Changing a minibinder against a halobacterial nucleoside 2-deoxyribosyltransferase

The target was nucleoside 2-deoxyribosyltransferase from Halobacteria.

Target sequence: MVHKLDMRIYFAAPLFCEAETTYNERVCGMLEERGHSVFLPQRDGYENLDDLLDDPDIDSVDEAKNEIFQLDRREILNADLLTAILDGQVPDEGVAVEIGIAHENDIPAIGLKTDQRNDPLNAMVFSPLEELTGSPAELVEAVQHYD

Starting binder sequence: MKKFDFEKFSLESAEEIEEALEELAEVAAEDEEVVAEMFDRVKEIYGYKKAYLLQMRALRELIREAKSPEEKARYKIALKKVSDYGKKLIRAER

The two are predicted to dock like this:
Amino acid sequence: MVHKLDMRIYFAAPLFCEAETTYNERVCGMLEERGHSVFLPQRDGYENLDDLLDDPDIDSVDEAKNEIFQLDRREILNADLLTAILDGQVPDEGVAVEIGIAHENDIPAIGLKTDQRNDPLNAMVFSPLEELTGSPAELVEAVQHYD
Amino acid sequence: MKKFDFEKFSLESAEEIEEALEELAEVAAEDEEVVAEMFDRVKEIYGYKKAYLLQMRALRELIREAKSPEEKARYKIALKKVSDYGKKLIRAER
Repeated sequence: MVHKLDMRIYFAAPLFCEAETTYNERVCGMLEERGHSVFLPQRDGYENLDDLLDDPDIDSVDEAKNEIFQLDRREILNADLLTAILDGQVPDEGVAVEIGIAHENDIPAIGLKTDQRNDPLNAMVFSPLEELTGSPAELVEAVQHYD
Repeated sequence: MKKFDFEKFSLESAEEIEEALEELAEVAAEDEEVVAEMFDRVKEIYGYKKAYLLQMRALRELIREAKSPEEKARYKIALKKVSDYGKKLIRAER
């Protein structure tokens, strides 16, 4: 009997300021405390474009961008679930693309939105989600229903 | 048309589920009832969300390890049908 899955989670989130990266680390930690394996791009992916451009095997900015995209795409495709941070007046464009990749590949996407500003979530971002949660604790609980 | 024997598999381990899905994929394109019955049997053991995840994981592994384009196509068809049925159940339980 399979008592507990070692679930792999792709953590889709904006990572463009300290408030975002610190929040992502905290929520990721909550998921990891439950025993899940989380791919957190800011920690586990290519840290930035400049590090790739220092690689002698990388010949251009376009090649470096492609390496970032292909790694993240592969990690989504290997995941059991995608979790998406949707705070902000608009969804992060990278997160929206990642939700679309997960949806097209039948990987459940669970959203977390604590931002209560008046813009409704765009249909292209909302409809692919299996669930939209309003707190980190609710996100963790929604993920636990797959375990 | 091939018949699928549900009593051949216990469905209590990831390996048994993968083996069952490997065999089920041979008929999944033409027999949606077999897909639904398989899902319901795994669901009875694990609940619908875990049943979805277990079966999708197994089918993705079968796709990765497929030895021919024909095998890979069968597994992809099965994956889509399991996904469609499982998502329907998840939404009904909301």

Every structure and binding outcome described here was computed, not measured.

The first candidate, p.Ala14Lys + p.Arg57Met + p.Arg60Lys, ranked far worse than the starting binder, which remained the template, the best design so far. Binder Arg57 had formed a salt bridge with target Asp80 and a hydrogen bond to the target's Asp6 backbone, while binder Arg60 had bonded to the backbone of target Asn105 and Asp106. Binder Ala14 had no stable contact. The candidate could not be placed reliably; removing the charge at position 57 was a plausible but unisolated cause.

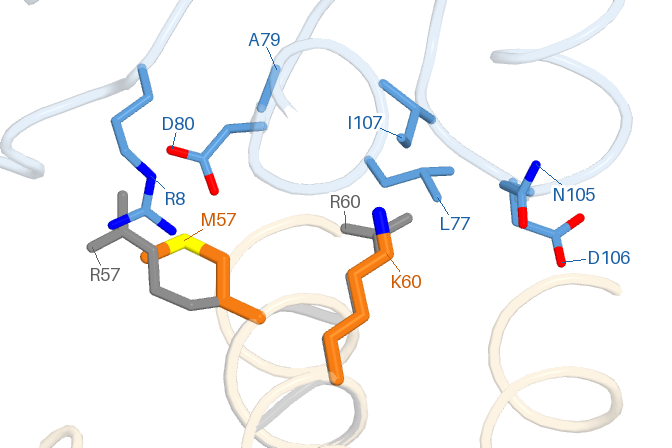
Changes p.Arg57Met + p.Arg60Lys on the template's pose near target Asp80, Asn105 and Asp106, with old side chains gray, new ones orange and target residues blue. Each close-up shows one of several predicted models, with close polar atoms joined by dashes; a bond that most other predictions lack is treated as absent in the text.

With p.Ala14Arg + p.Ile45Val, predicted affinity was far lower, and no dependable binding arrangement emerged. Binder Ala14 had lacked a steady partner and binder Ile45 had only grazed target Met1, so the contacts did not explain the drop.

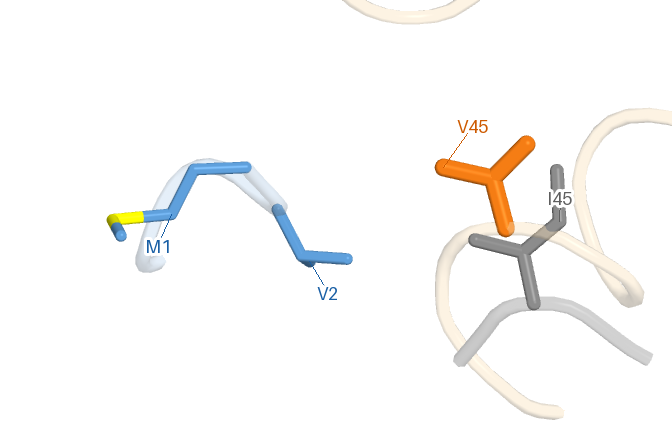
Change p.Ile45Val beside target Met1 and Val2.

The single change p.Ser83Asp ranked far worse. Ser83, on the binder's fourth helix, had rested against target Asp106 and hydrogen-bonded to it. The new complex was uncertain, but aspartate probably brought two negative charges together where a neutral hydroxyl had fitted.

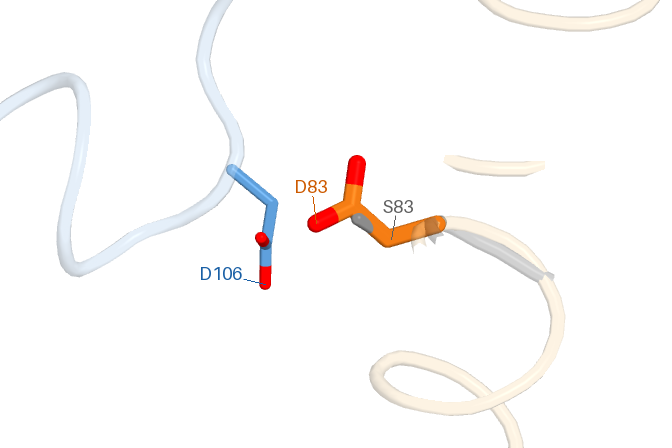
Change p.Ser83Asp on the template's pose, beside target Asp106.

Next, p.Arg60Val + p.Arg64Lys + p.Arg91Ser gave much lower predicted affinity. Valine could not reproduce the hydrogen bonds from binder Arg60 to the target backbone. Binder Arg64 had lain near the similarly charged target Arg8, and binder Arg91 had just reached target Glu130. Without a trustworthy model, the lost bonds were only a suspect.

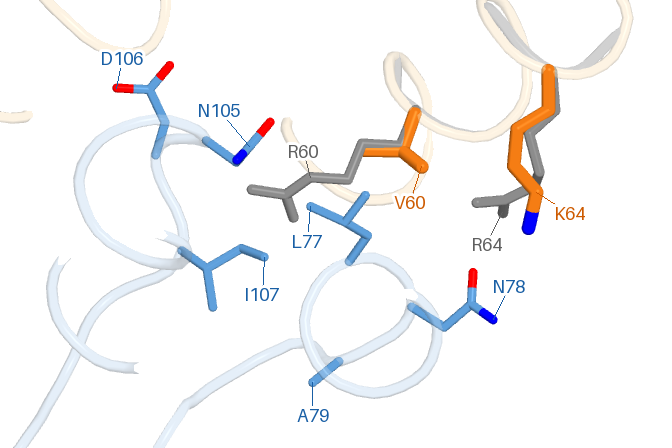
Changes p.Arg60Val + p.Arg64Lys on the template's pose, near target Leu77, Asn105 and Asp106.

The candidate p.Tyr52Glu + p.Arg57Glu + p.Ile90Val ranked far worse and had no convincing placement. Binder Tyr52 had leaned on target Pro108 and bonded to the target's Asp106 backbone, whereas binder Ile90 had made only glancing contacts. Reversing the charge of binder Arg57 likely turned attraction to target Asp80 into repulsion, although the other changes could have contributed.

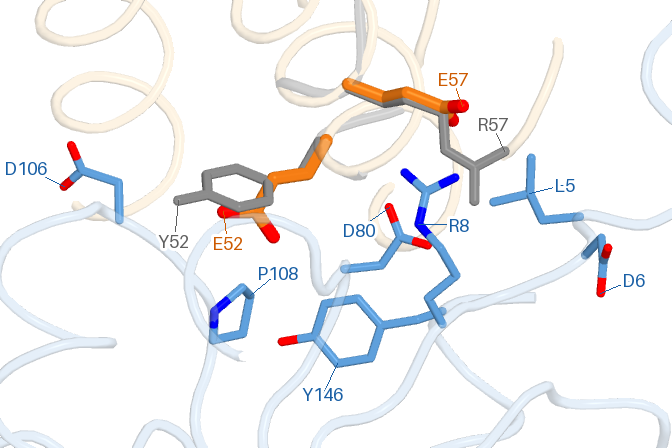
Changes p.Tyr52Glu + p.Arg57Glu on the template's pose, near target Asp80, Asp106 and Pro108.

After p.Leu79Lys, predicted affinity was essentially unchanged. Leucine had brushed target Asp106, and lysine formed a salt bridge with it. Meanwhile, binder Arg60 exchanged its backbone hydrogen bonds for a salt bridge with target Asp80. Gains and losses apparently balanced, and the change was not kept.

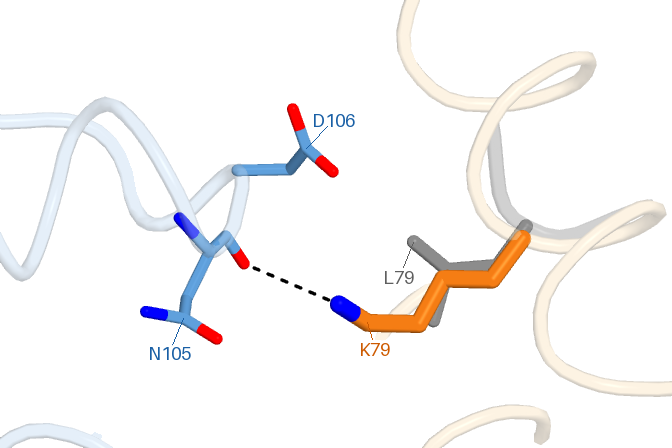
Change p.Leu79Lys beside target Asn105 and Asp106.

Combining p.Tyr52Arg + p.Leu53Val + p.Ser83Glu produced a far worse ranking. Binder Leu53 had nestled among target Leu5, Met7, Asp80 and Tyr146, a largely hydrophobic patch that the shorter valine might have underfilled. The candidate also lost the aromatic ring against target Pro108 and added an acid near target Asp106. Its placement was unreliable, and these possible causes could not be separated.

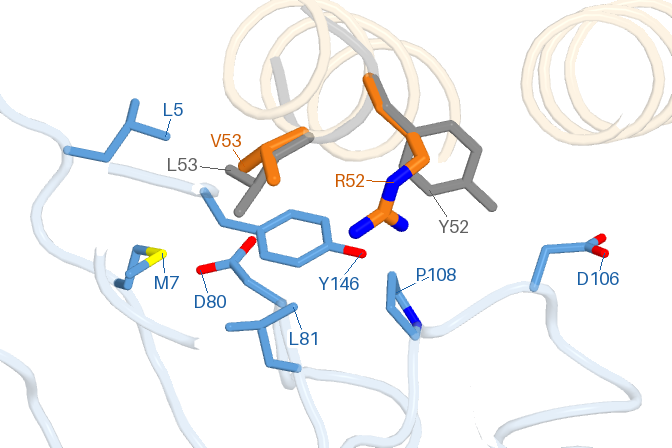
Changes p.Tyr52Arg + p.Leu53Val on the template's pose, near target Leu5, Met7, Pro108 and Tyr146.

Predicted affinity for p.Met56His was far lower. Binder Met56 had lain against target Asp106. A rigid, polar ring may have fitted poorly where a flexible chain had sat, though no credible complex was obtained to check this.

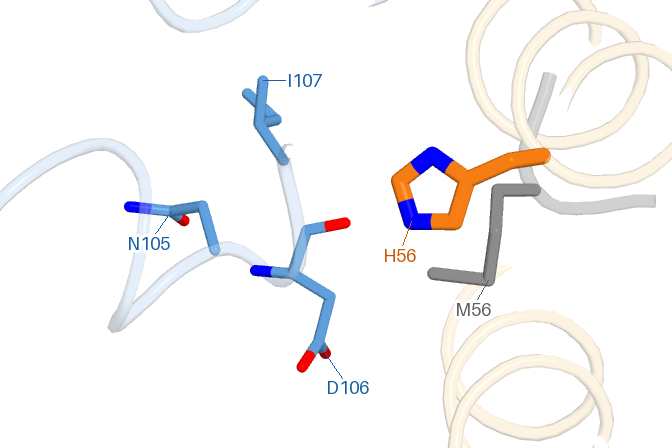
Change p.Met56His near target Asn105, Asp106 and Ile107.

The single change p.Lys49Gly ranked far better and became the template. Binder Lys49 had formed a salt bridge with target Glu131 and pressed against target His145 and Tyr146; glycine hardly touched the target. Although some hydrogen bonds disappeared, binder Lys50 gained a salt bridge with target Asp147, binder Tyr52 reached target Tyr146, and binder Arg57 met target Leu5. Removing the long side chain probably let the binder's third helix settle more snugly, outweighing the lost salt bridge.

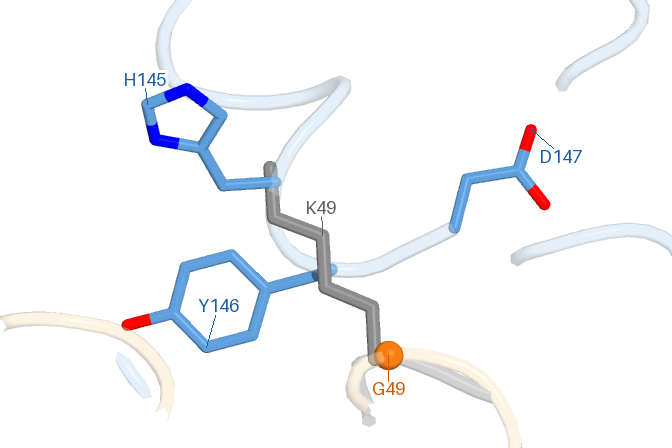
Change p.Lys49Gly near target His145, Tyr146 and Asp147, with the old binder laid onto the new pose.

With p.Lys50Pro + p.Leu53Ile + p.Leu79Lys, predicted affinity was higher, and all three changes entered the template. Binder Pro50 gave up lysine's polar bonds but sat against target Leu5 and Asp147. Binder Ile53 kept leucine's partners and added target Tyr146. Binder Lys79 bonded to the target's Asn105 backbone and paired with target Asp106, while binder Arg60 switched to target Asp80. Because p.Leu79Lys alone had been neutral, a better fit at 50 and 53 seemed plausible, but that test had used a different template.

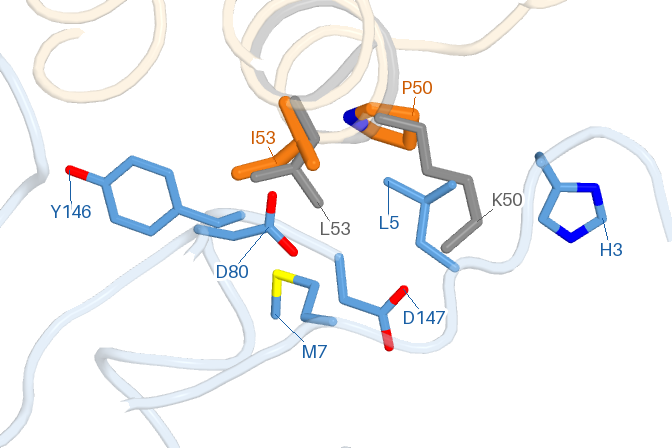
Changes p.Lys50Pro + p.Leu53Ile among target Leu5, Met7, Tyr146 and Asp147.

The pair p.Lys43Ala + p.Ser83Ala ranked better and was carried forward. Binder position 43 had no lasting contact either way, and binder Ala83 lay against target Asp106 as serine had. The salt bridge to that aspartate passed from binder Lys79 to Lys87, and binder Pro50 replaced Tyr52 against target Tyr146. These exchanges did not clearly explain the gain or single out either change.

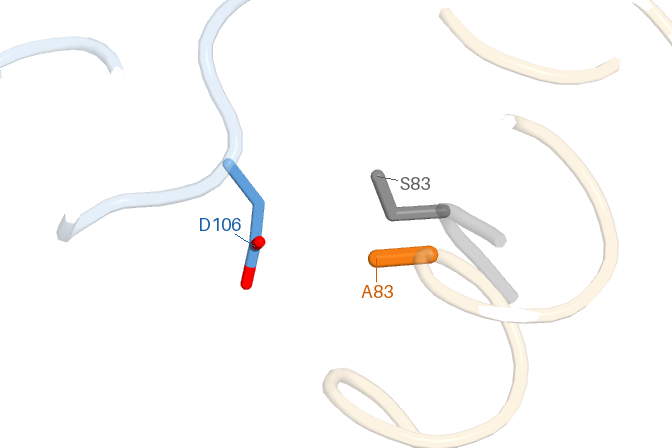
Change p.Ser83Ala beside target Asp106.

For p.Leu54Val + p.Arg91Leu + p.Arg94Ser, predicted affinity was much lower. Shortening binder Leu54 removed its contact with target Leu5. Binder Leu91 still touched target Glu130 but lost arginine's salt bridge, and binder Ser94 lost bridges to target Glu130 and Glu131 along with a backbone hydrogen bond. A new bridge from binder Lys87 to target Glu130 apparently could not compensate.

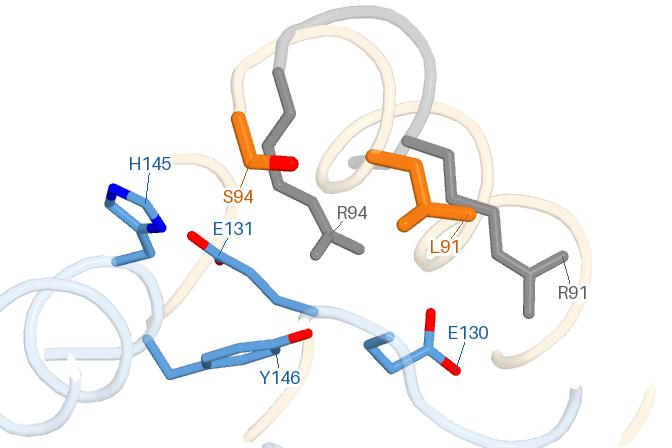
Changes p.Arg91Leu + p.Arg94Ser near target Glu130, Glu131 and His145.

The candidate p.Glu32Asp + p.Lys87Arg + p.Glu93Ala ranked about level with the template and was not adopted. Binder Arg87 preserved the salt bridge with target Asp106 and also touched target Glu130, while the other two positions had no consistent contact. Either positive side chain seemed to serve at 87.

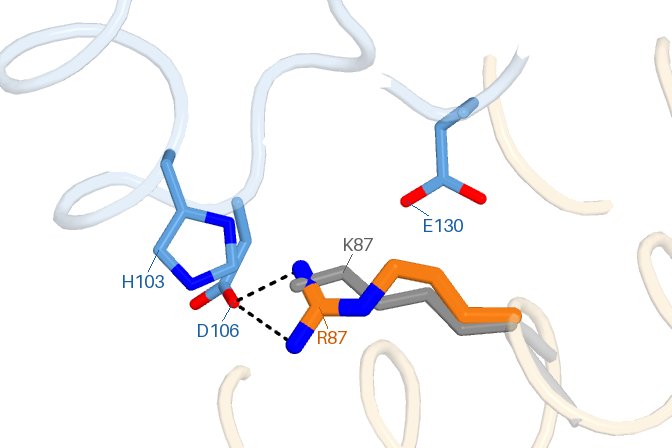
Change p.Lys87Arg near target His103, Asp106 and Glu130.

Introducing p.Tyr52Glu + p.Ile53Thr + p.Arg57Glu left predicted affinity far lower and the binding arrangement unresolved. Threonine put a smaller, polar group where isoleucine had covered target Leu5 and Met7. The glutamates replaced partners of target Asp106 and Asp80, so repulsion probably compounded the lost hydrophobic contact.

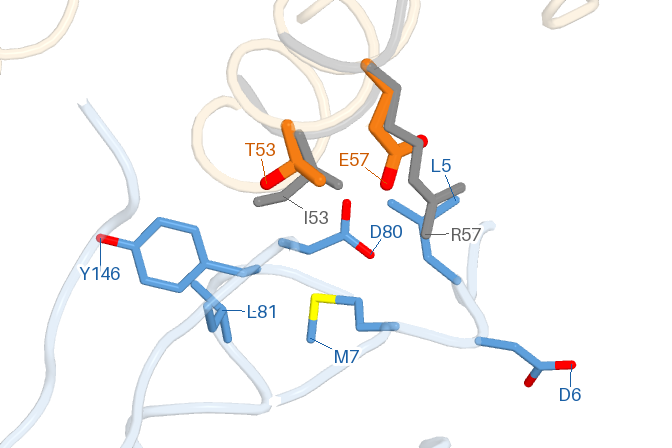
Changes p.Ile53Thr + p.Arg57Glu on the template's pose, near target Leu5, Met7 and Asp80.

Then p.Arg57Thr + p.Lys79Leu ranked far worse, with no reliable placement. Binder Lys79 had only skimmed target Asn105 and Asp106 in this template, and leucine had been tolerated there earlier. Suspicion therefore fell on the loss of binder Arg57, whose reach and charge toward target Asp6 and Asp80 threonine could not supply.

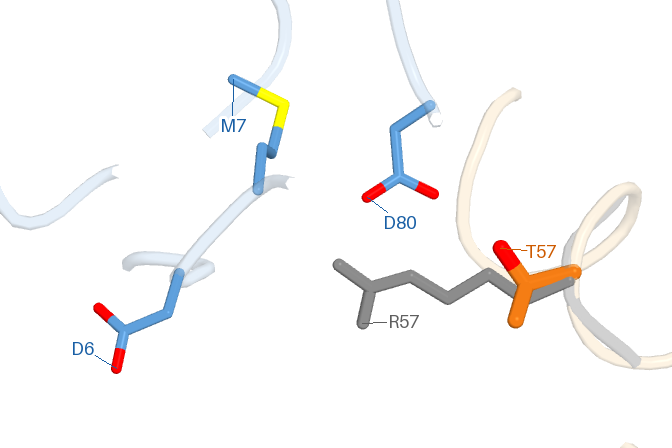
Change p.Arg57Thr on the template's pose, near target Asp6, Met7 and Asp80.

The pair p.Pro50Thr + p.Ile90Leu had far lower predicted affinity. Binder Thr50 kept target Leu5 but lost proline's contacts with target Tyr146 and Asp147, while binder Leu90 still met that tyrosine. The binder shifted, and its Ile53 left target Met7. Proline's rigid ring may have helped seat the third helix, though an effect from position 90 could not be excluded.

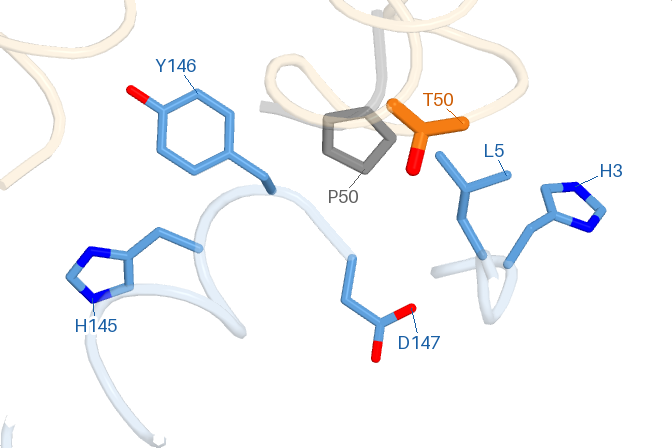
Change p.Pro50Thr near target Leu5, Tyr146 and Asp147.

The best design overall carried p.Lys43Ala + p.Lys49Gly + p.Lys50Pro + p.Leu53Ile + p.Leu79Lys + p.Ser83Ala. It ranked far better than the starting binder, and its interface was predicted with confidence.

Final binder sequence: MKKFDFEKFSLESAEEIEEALEELAEVAAEDEEVVAEMFDRVAEIYGYGPAYILQMRALRELIREAKSPEEKARYKIAKKKVADYGKKLIRAER

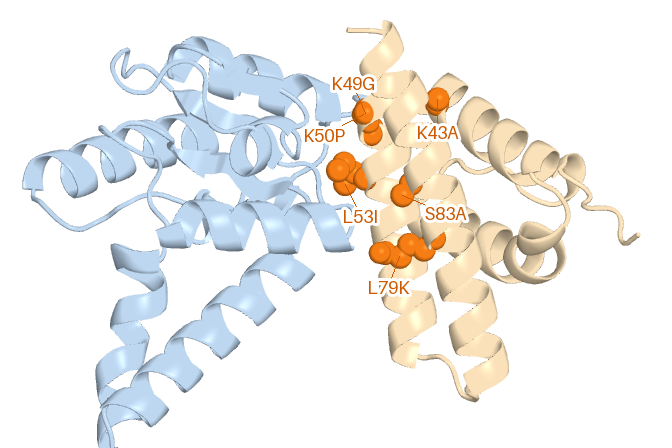
The whole final complex, with the target pale blue, the binder pale orange and side chains that differ from the start as orange spheres.

The predictions favored a binder whose third helix fitted closely against the target's Leu5, Met7 and Tyr146. On the binder, that meant glycine at 49, the only gain traced to a single change, followed by proline at 50, an aromatic tyrosine at 52 against target Pro108, and hydrophobic isoleucine and leucine at 53 and 54.

Around that patch, they favored positive binder side chains facing the target's acids: Arg57 and Arg60 toward target Asp80, Lys80 and either lysine or arginine at 87 toward target Asp106, and Arg91 and Arg94 toward the target's Glu130 and Glu131 region. Binder position 83 suited a small, uncharged residue.

The clearest things to avoid were aspartate at binder position 83 and histidine at 56, each of which sharply lowered predicted affinity alone. Combined changes also argued, less directly, against replacing binder Arg57 or Tyr52, shortening the side chains at 53 and 54, or removing the arginines near the binder's C terminus.